A methionine, with its long and pliable sulfur-bearing side chain, lies on a helix of a bacterial acylphosphatase. Together with a neighboring helix and nearby loops, it forms the site addressed here by a nanobody. The structures and binding outcomes that follow are all predictions, with no laboratory measurement behind them.

Target: MKAVKLTISGKVQGVGYRRWFAQYAVALGLKGYVMNLDSDAVEALLLGDDGMVAELVNRAKVGPTHAVVTDVVIVELASEQQTFTDFQIRRE

Starting nanobody: QVQLQESGGGLVQPGGSLRLSCAASGSTFSLYIMGWYRQPPGKQREWVATILPDGNTYYADSVKGRFAISRDNAKNTVYLQMNDLKPEDTAVYYCNAFWDSTMSWGQGTQVTVSS

Structure prediction before any mutation:
């Protein structure tokens, strides 16, 4: 069980990034959220199997067809302190 | 889009075994992330197992050592071998497939573990 928070920079808002990310997360059995930030970046939190978290982190560096990802900052969190039951796209 | 059809569910005694199958239509099966989910009575759908295109497998803690996911790309089929079944494993089991930006679900197959 692993928890990470991602800050994803580039042309990542308005290009279907959050929907793509959320579908991928569900496919990998992951919980957490993805949301747009005021800074034009995307934030995501991933909770789940270590290998599945690593897989989506790697895919997040590419994104969907129209995204241009320039950076992904990864912060590990204490997985036992995360209490998500599903994966959500947040609107804030 | 891929169409998915599960089979192999049924009634089994505790400690028994079942093998679920999920047949996929489509020419790109080998590229898909395939998985199994289940929905126990009165509960939310929960992740069970995933198999990546490269063959790597991952499991929920509740099924590790008892369940095995596998795929046969020549037959466009994913399997879930379920051993040492417990009443808690009673659920509708769904196959799922993800490729590119598209996710597909099967209609589900019922597994009931009861003495």
């Amino acid at each position: 069980m692993k928890a990470v928070k991602l800050t994803i920079s580039g042309k990542v808002q308005g290009v279907g990034y959050r929907r793509w990310f959320a579908q991928y997360a569900v496919a990998l059995g992951l919980k957490g959220y993805v949301m747009n930030l005021d800074s034009d970046a995307v934030e995501a939190l991933l909770l789940g199997d270590d290998g599945m978290v690593a897989e989506l982190v790697n895919r997040a560096k590419v994104g969907p067809t129209h995204a241009v990802v320039t950076d992904v900052v990864i912060v590990e969190l204490a997985s036992e302190q995360q209490t998500f039951t599903d994966f959500q796209i947040r609107r804030e | 889009q891929v169409q998915l059809q599960e089979s192999g569910g049924g009634l089994v005694q505790p400690g028994g075994s079942l093998r679920l199958s999920c047949a996929a239509s489509g020419s790109t099966f080998s590229l898909y992330i395939m998985g199994w989910y289940r929905q126990p009575p009165g509960k939310q759908r929960e992740w069970v197992a995933t198999i990546l295109p490269d063959g790597n497998t991952y499991y929920a803690d509740s099924v590790k050592g008892r369940f095995a996911i596998s795929r046969d790309n020549a037959k466009n089929t994913v399997y879930l071998q379920m051993n040492d079944l417990k009443p808690e494993d009673t659920a509708v089991y769904y196959c799922n497939a993800f490729w590119d930006s598209t996710m597909s679900w099967g209609q589900g197959t019922q597994v009931t573990v009861s003495s």

Residues are numbered sequentially along each chain, not by an antibody scheme. At the outset, the binder's Ile33, Phe98 and Met103 rest against the target helix running from Arg19 to Leu28, and its Tyr37 hydrogen-bonds to the backbone of Val26 there. Binder Trp47 lies against target Gly29, while Thr50 and Tyr58 in CDR2 meet target Met52. Each round makes replacements in the template, the best design so far, and is judged against it.

Round 1 tries Thr50→Lys + Leu52→Gly in CDR2, and the result is a poorer predicted binder. Thr50 had packed against target Met52, and Leu52 had grazed target Leu28 and Glu55, but the variant cannot be placed reliably. A long, charged lysine may suit this greasy patch badly, or glycine may leave it uncovered; the pair cannot separate these possibilities.

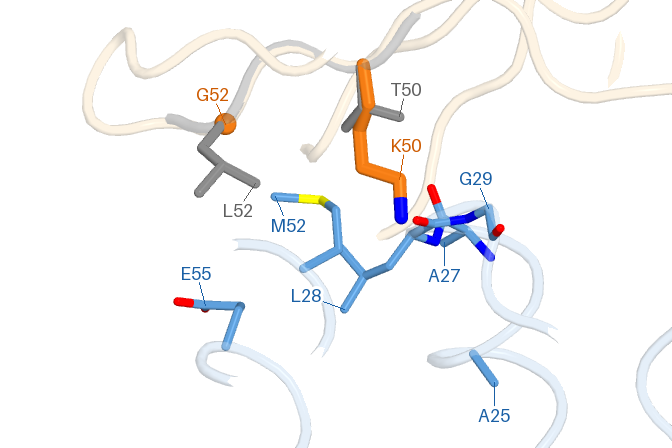
Thr50→Lys + Leu52→Gly overlaid on the template's pose near target Leu28, Met52 and Glu55, with old side chains gray, new ones orange and target residues blue. Here and below, any dashes link polar atoms that lie close in one sampled model; the discussion ignores those that don't recur across predictions.

With Leu52→Trp in round 2, the design scores below the template. Leucine's light touch on target Leu28 and Glu55 gives way to an uncertain binding position. The double ring of tryptophan may be too broad for the space between the helices.

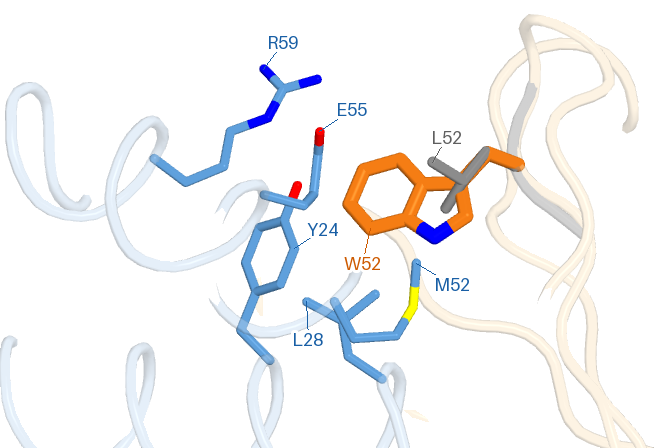
Leu52→Trp overlaid on the template's pose near target Leu28, Met52 and Glu55.

Round 3 combines Thr50→Asn + Tyr58→Leu, and the modelled interaction gets weaker. Both original residues lay against target Met52, with the tyrosine also covering Asp49 and Gly51. No trustworthy arrangement emerges. Asparagine is more polar than threonine and leucine lacks a flat ring, so either could disturb the packing.

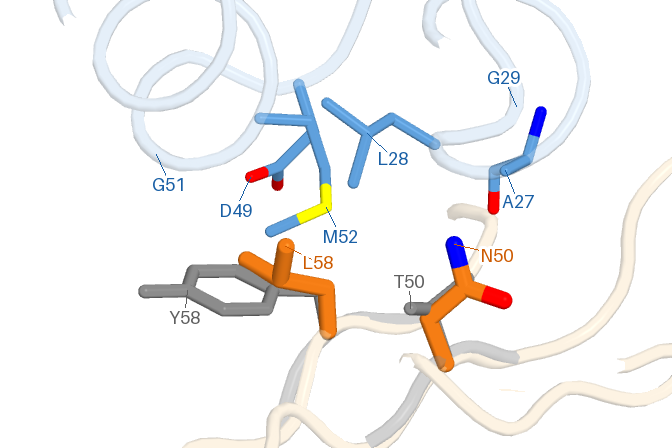
Thr50→Asn + Tyr58→Leu overlaid on the template's pose near target Asp49, Gly51 and Met52.

Ser101→Tyr, in CDR3, leaves predicted binding essentially unchanged in round 4. Serine only brushed target Trp20 and Gln23, whereas tyrosine settles against Trp20 and Pro64. Aromatic rings often pair well with both, yet this extra contact brings no evident benefit.

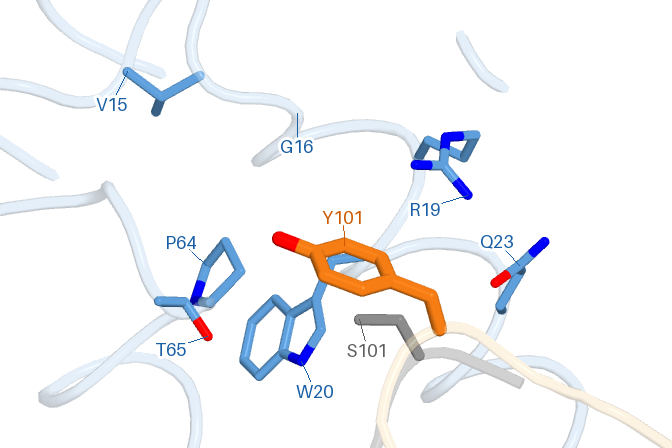
Ser101→Tyr beside target Trp20, Gln23 and Pro64.

In round 5, Ser101→Asp scores level with the template. Aspartate skims target Arg19 as well as Trp20 and Gln23, without forming a salt bridge. Elsewhere, binder Tyr37 gains a hydrogen bond to the backbone of target Ala27, but the replacement earns no place in the template.

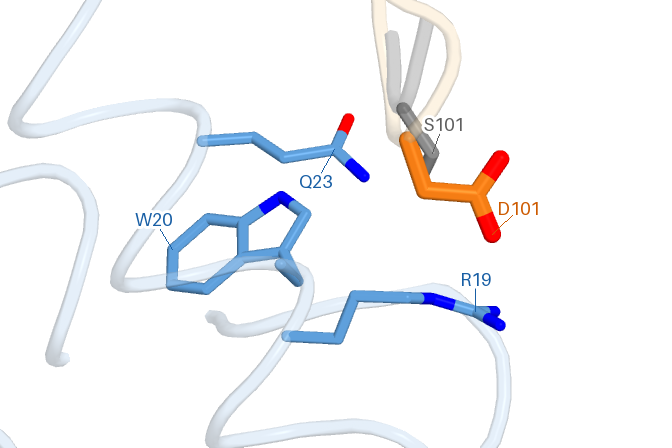
Ser101→Asp beside target Arg19, Trp20 and Gln23.

Round 6 brings Leu52→Tyr and a weaker modelled interaction. Where leucine sat loosely by target Leu28 and Glu55, the tyrosine variant yields no dependable geometry. Like tryptophan, tyrosine adds both bulk and a polar group, either of which might fit poorly here.

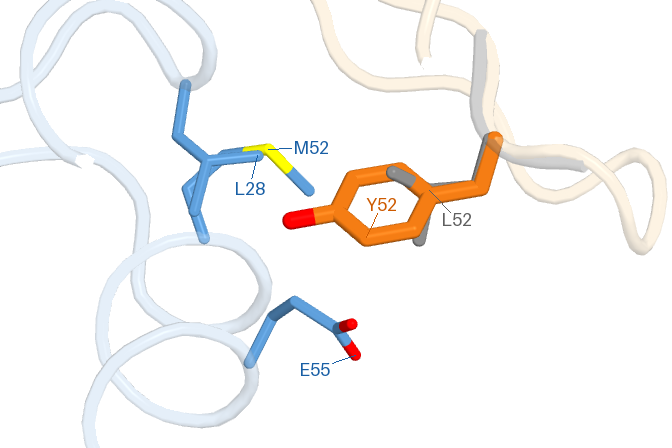
Leu52→Tyr overlaid on the template's pose near target Leu28, Met52 and Glu55.

Tyr59→Phe, the CDR2 replacement of round 7, gives a better predicted binder. It removes only a hydroxyl group. The tyrosine had a marginal contact with target Asp49 and the phenylalanine has no persistent contact at all, so the interface does not explain the gain. Phe59 enters the template.

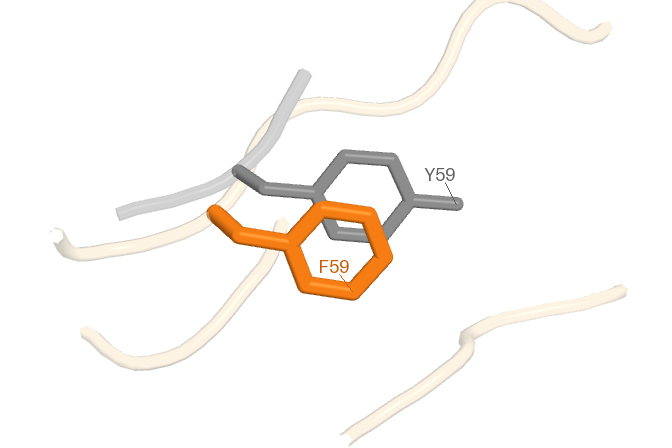
Tyr59→Phe, with no target residue close enough to draw.

Round 8 tests Thr102→Asp in CDR3, and predicted binding holds steady. Threonine just reached target Gln23, and aspartate makes no lasting contact. So faint an interaction apparently costs little to lose, and Thr102 stays.

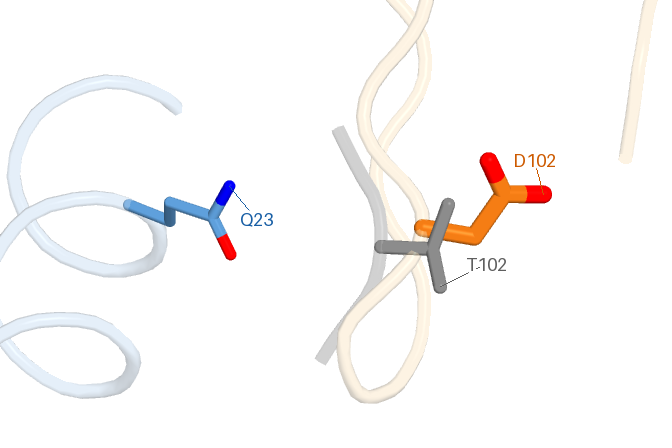
Thr102→Asp near target Gln23.

For Tyr58→Phe in round 9, the modelled interaction weakens. The ring still covers target Gly51 and Met52 but no longer reaches Asp49, and binder Ile33 loses its packing on target Leu28. The hydroxyl may help seat the ring at the polar edge of this patch. The same chemical change thus has opposite effects at adjacent binder positions.

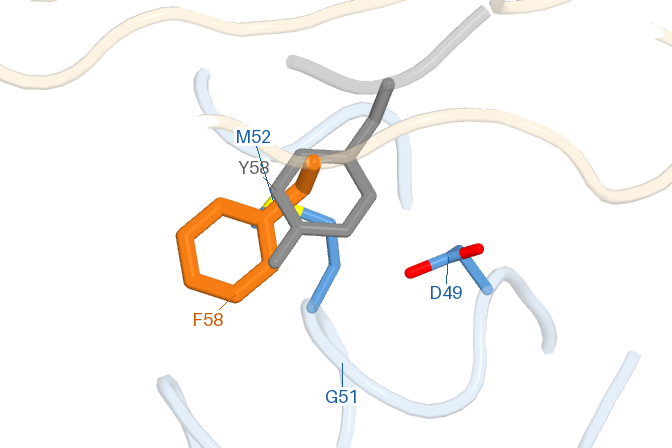
Tyr58→Phe beside target Asp49, Gly51 and Met52.

Round 10 pairs Asn56→Arg + Met103→Leu, and the design is a far better predicted binder. At position 56 in CDR2, neither residue holds a steady target contact at this stage. In CDR3, Leu103 keeps methionine's packing on target Gln23, Val26 and Ala27 and adds a backbone hydrogen bond to Gln23. Binder Gln44 also gains a hydrogen bond to target Thr85.

The shorter, less flexible leucine may seat the loop more snugly, and arginine may complement nearby acidic residues. Neither is tested alone, so the credit stays with the pair, and both are carried forward.

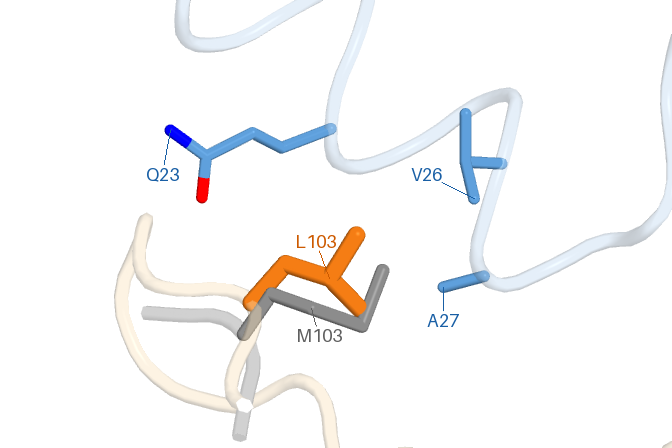
Met103→Leu beside target Gln23, Val26 and Ala27.

Thr102→Asp returns on the updated template in round 11 and again makes no real difference to predicted binding. This time both side chains graze target Gln23. The position appears peripheral enough to accept a charge without profiting from it.

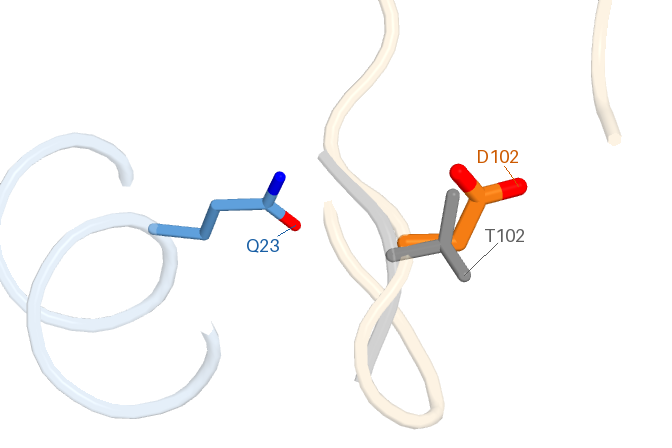
Thr102→Asp beside target Gln23.

In round 12, Ile33→Leu in CDR1 scores on a par with the template. Isoleucine now packs against target Tyr24, Ala27 and Leu28, and leucine keeps Tyr24 and Leu28. A hydrophobic side chain of equal size seems to serve equally well, and Ile33 remains.

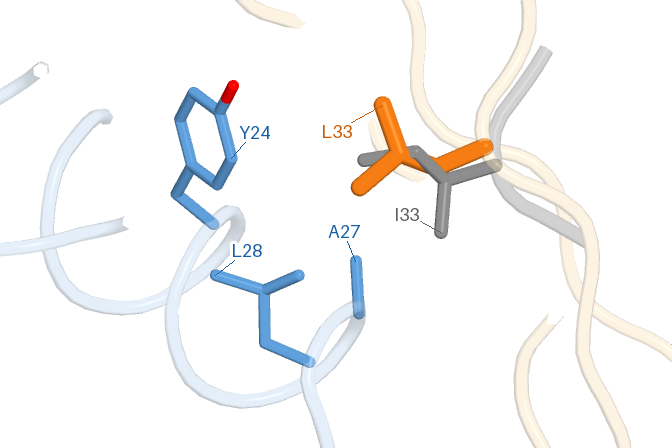
Ile33→Leu beside target Tyr24, Ala27 and Leu28.

Ile33→Ser + Tyr58→Trp makes a much poorer predicted binder in round 13. The isoleucine had covered target Tyr24, Ala27 and Leu28, and the tyrosine Asp49 and Met52; the variant finds no convincing placement. Serine strips hydrophobic surface from one contact while tryptophan enlarges another, and their shares of the loss are unknown.

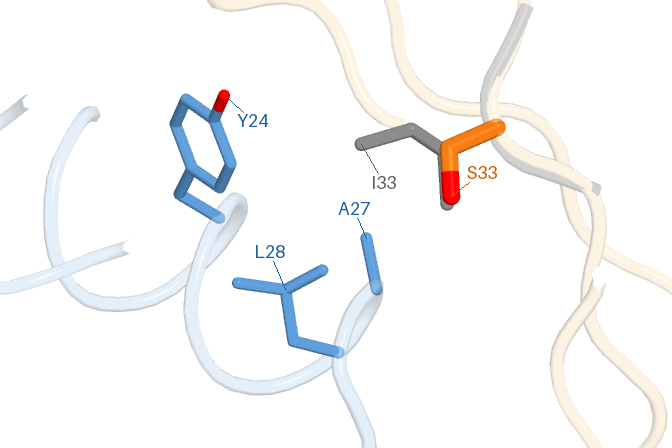
Ile33→Ser + Tyr58→Trp overlaid on the template's pose, showing position 33 near target Tyr24, Ala27 and Leu28.

Round 14 takes Ile33→Phe, which scores below the template. The ring contacts target Tyr24 and Leu28 but not Ala27, and binder Ser101 gains a backbone hydrogen bond to target Gln23. Leucine also gave up Ala27 without penalty, so the ring's size or rigidity is the likelier cause.

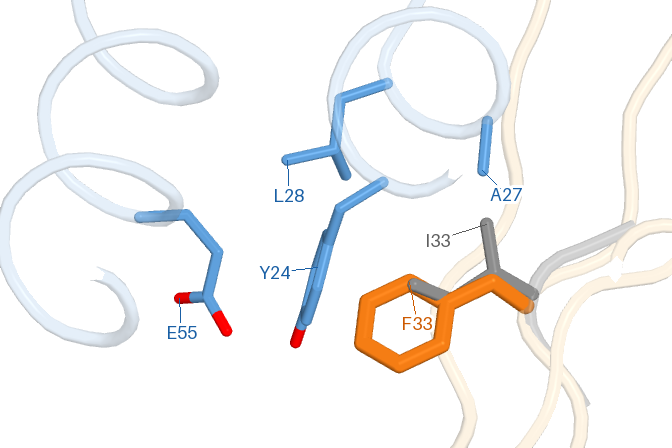
Ile33→Phe beside target Tyr24, Ala27 and Leu28.

With Ser101→Ala in round 15, the modelled interaction is neither stronger nor weaker. Serine lightly touched target Trp20, Gln23 and Pro64, and alanine does the same with Arg19, Trp20 and Gln23. The serine hydroxyl looks dispensable, though removing it gains nothing.

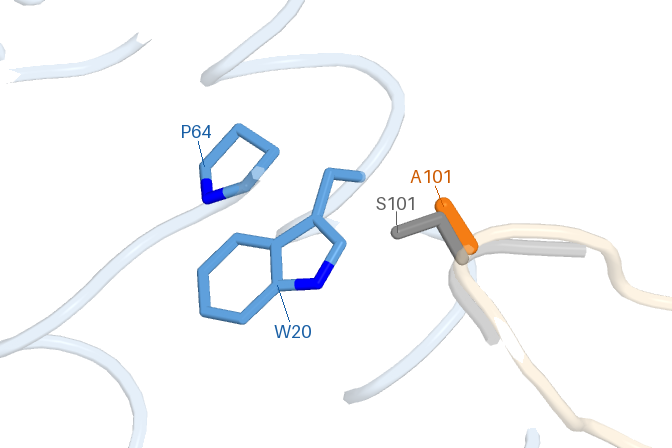
Ser101→Ala near target Trp20 and Pro64.

Round 16 introduces Leu52→His + Tyr58→Val, and the design scores far below the template. Binder Leu52 had packed on target Met52, and Tyr58 on Asp49 and Met52. Now the nanobody shifts, bringing His52 against target Val62 and Val58 against target Asn58, while binder Ile33 leaves target Leu28. Changing both residues that cover the methionine, one to a polar ring and one to a small side chain, plausibly releases that anchor.

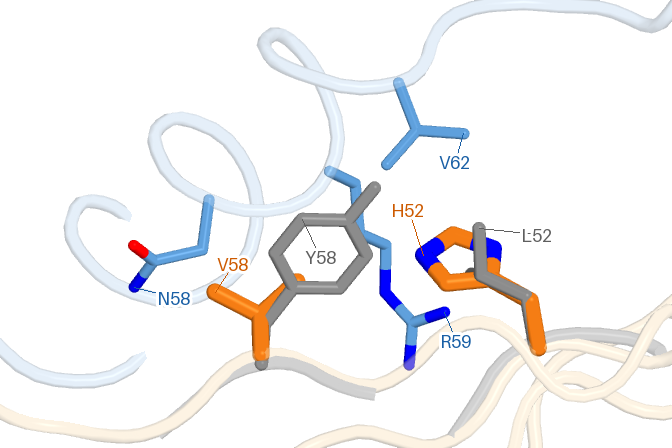
Leu52→His + Tyr58→Val near target Asn58, Arg59 and Val62, with the template overlaid on the new pose.

Leu52→Phe follows in round 17, and the modelled interaction gets stronger. Leucine packed only on target Met52, whereas phenylalanine spans Leu28, Met52 and Glu55. The gain comes even though binder Ile33 loses target Ala27 and binder Tyr58 loses target Asp49. A nonpolar ring seems to fill the space between the helices without tyrosine's hydroxyl or tryptophan's breadth, although those two were tried on an earlier template. Phe52 is retained.

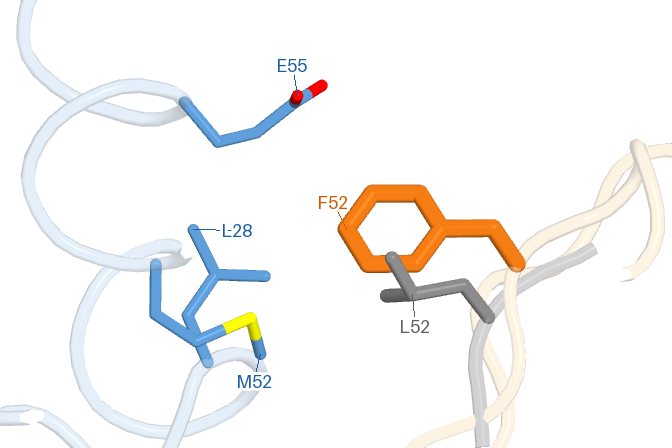
Leu52→Phe beside target Leu28, Met52 and Glu55.

In round 18, Ser101→Val is a comparable predicted binder. Valine packs on target Trp20, where serine had only fleeting contact with Arg19, Trp20, Gln23 and Pro64. Binder Trp47 also picks up target Asp49 and Met52. Once more, added contact does not translate into a predicted gain, and serine stays.

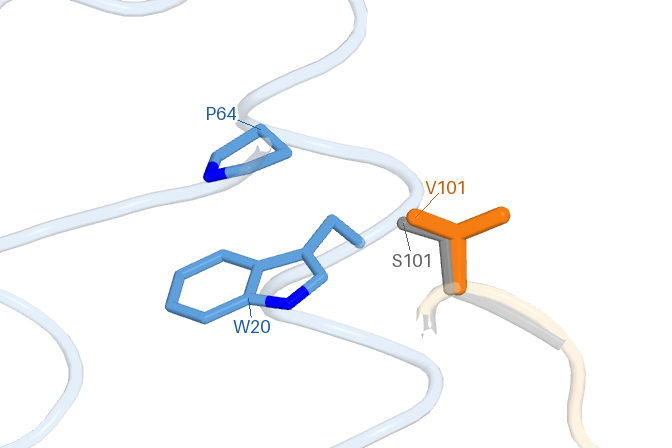
Ser101→Val near target Trp20 and Pro64.

The best design overall is the template from round 17, carrying Leu52→Phe + Asn56→Arg + Tyr59→Phe + Met103→Leu. It is a far better predicted binder than the starting nanobody, and its interface is modelled with confidence. In this complex, binder Arg56 forms a salt bridge with target Glu55, and binder Thr50 hydrogen-bonds to the backbone of target Ala27.

Final nanobody: QVQLQESGGGLVQPGGSLRLSCAASGSTFSLYIMGWYRQPPGKQREWVATIFPDGRTYFADSVKGRFAISRDNAKNTVYLQMNDLKPEDTAVYYCNAFWDSTLSWGQGTQVTVSS

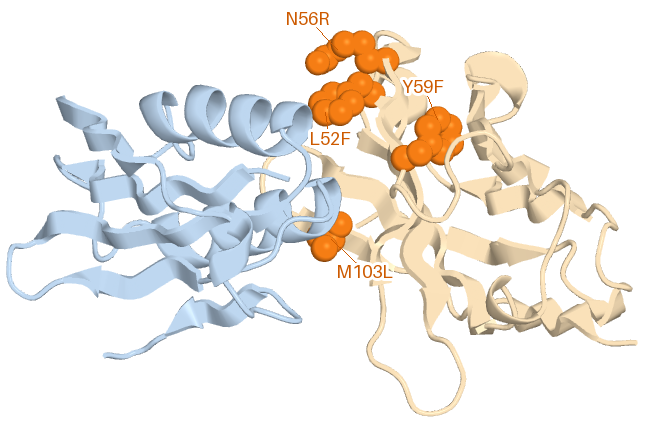
The whole final complex, with the target pale blue, the binder pale orange and the side chains that differ from the start as orange spheres.

The predictions favor a binder that covers two adjoining, largely hydrophobic patches. Along the target helix bearing Gln23, Tyr24, Val26 and Ala27, they favor a medium aliphatic side chain, isoleucine or leucine, at binder position 33. Leu103 packs on the same helix and adds a backbone hydrogen bond, though its benefit is established only together with Arg56. Binder Phe98, Trp105 and Tyr37 supply aromatic packing there, with Trp47 on adjacent target Gly29, but none of these is varied.

Around target Met52, the preferred binder residues are phenylalanine at 52 and tyrosine at 58, with arginine at 56 facing target Glu55. Small Thr50 is best kept, although it is only ever replaced as part of a pair. Phenylalanine is favored at 59, for reasons the contacts leave open.

The predictions argue against tryptophan or tyrosine at binder position 52, phenylalanine at 33 or 58, and paired changes that disrupt the cover over target Met52. Binder positions 101 and 102 tolerate every replacement tried and reward none. For this target, predicted binding depends more on a close fit over the two helices than on extra contacts at the rim.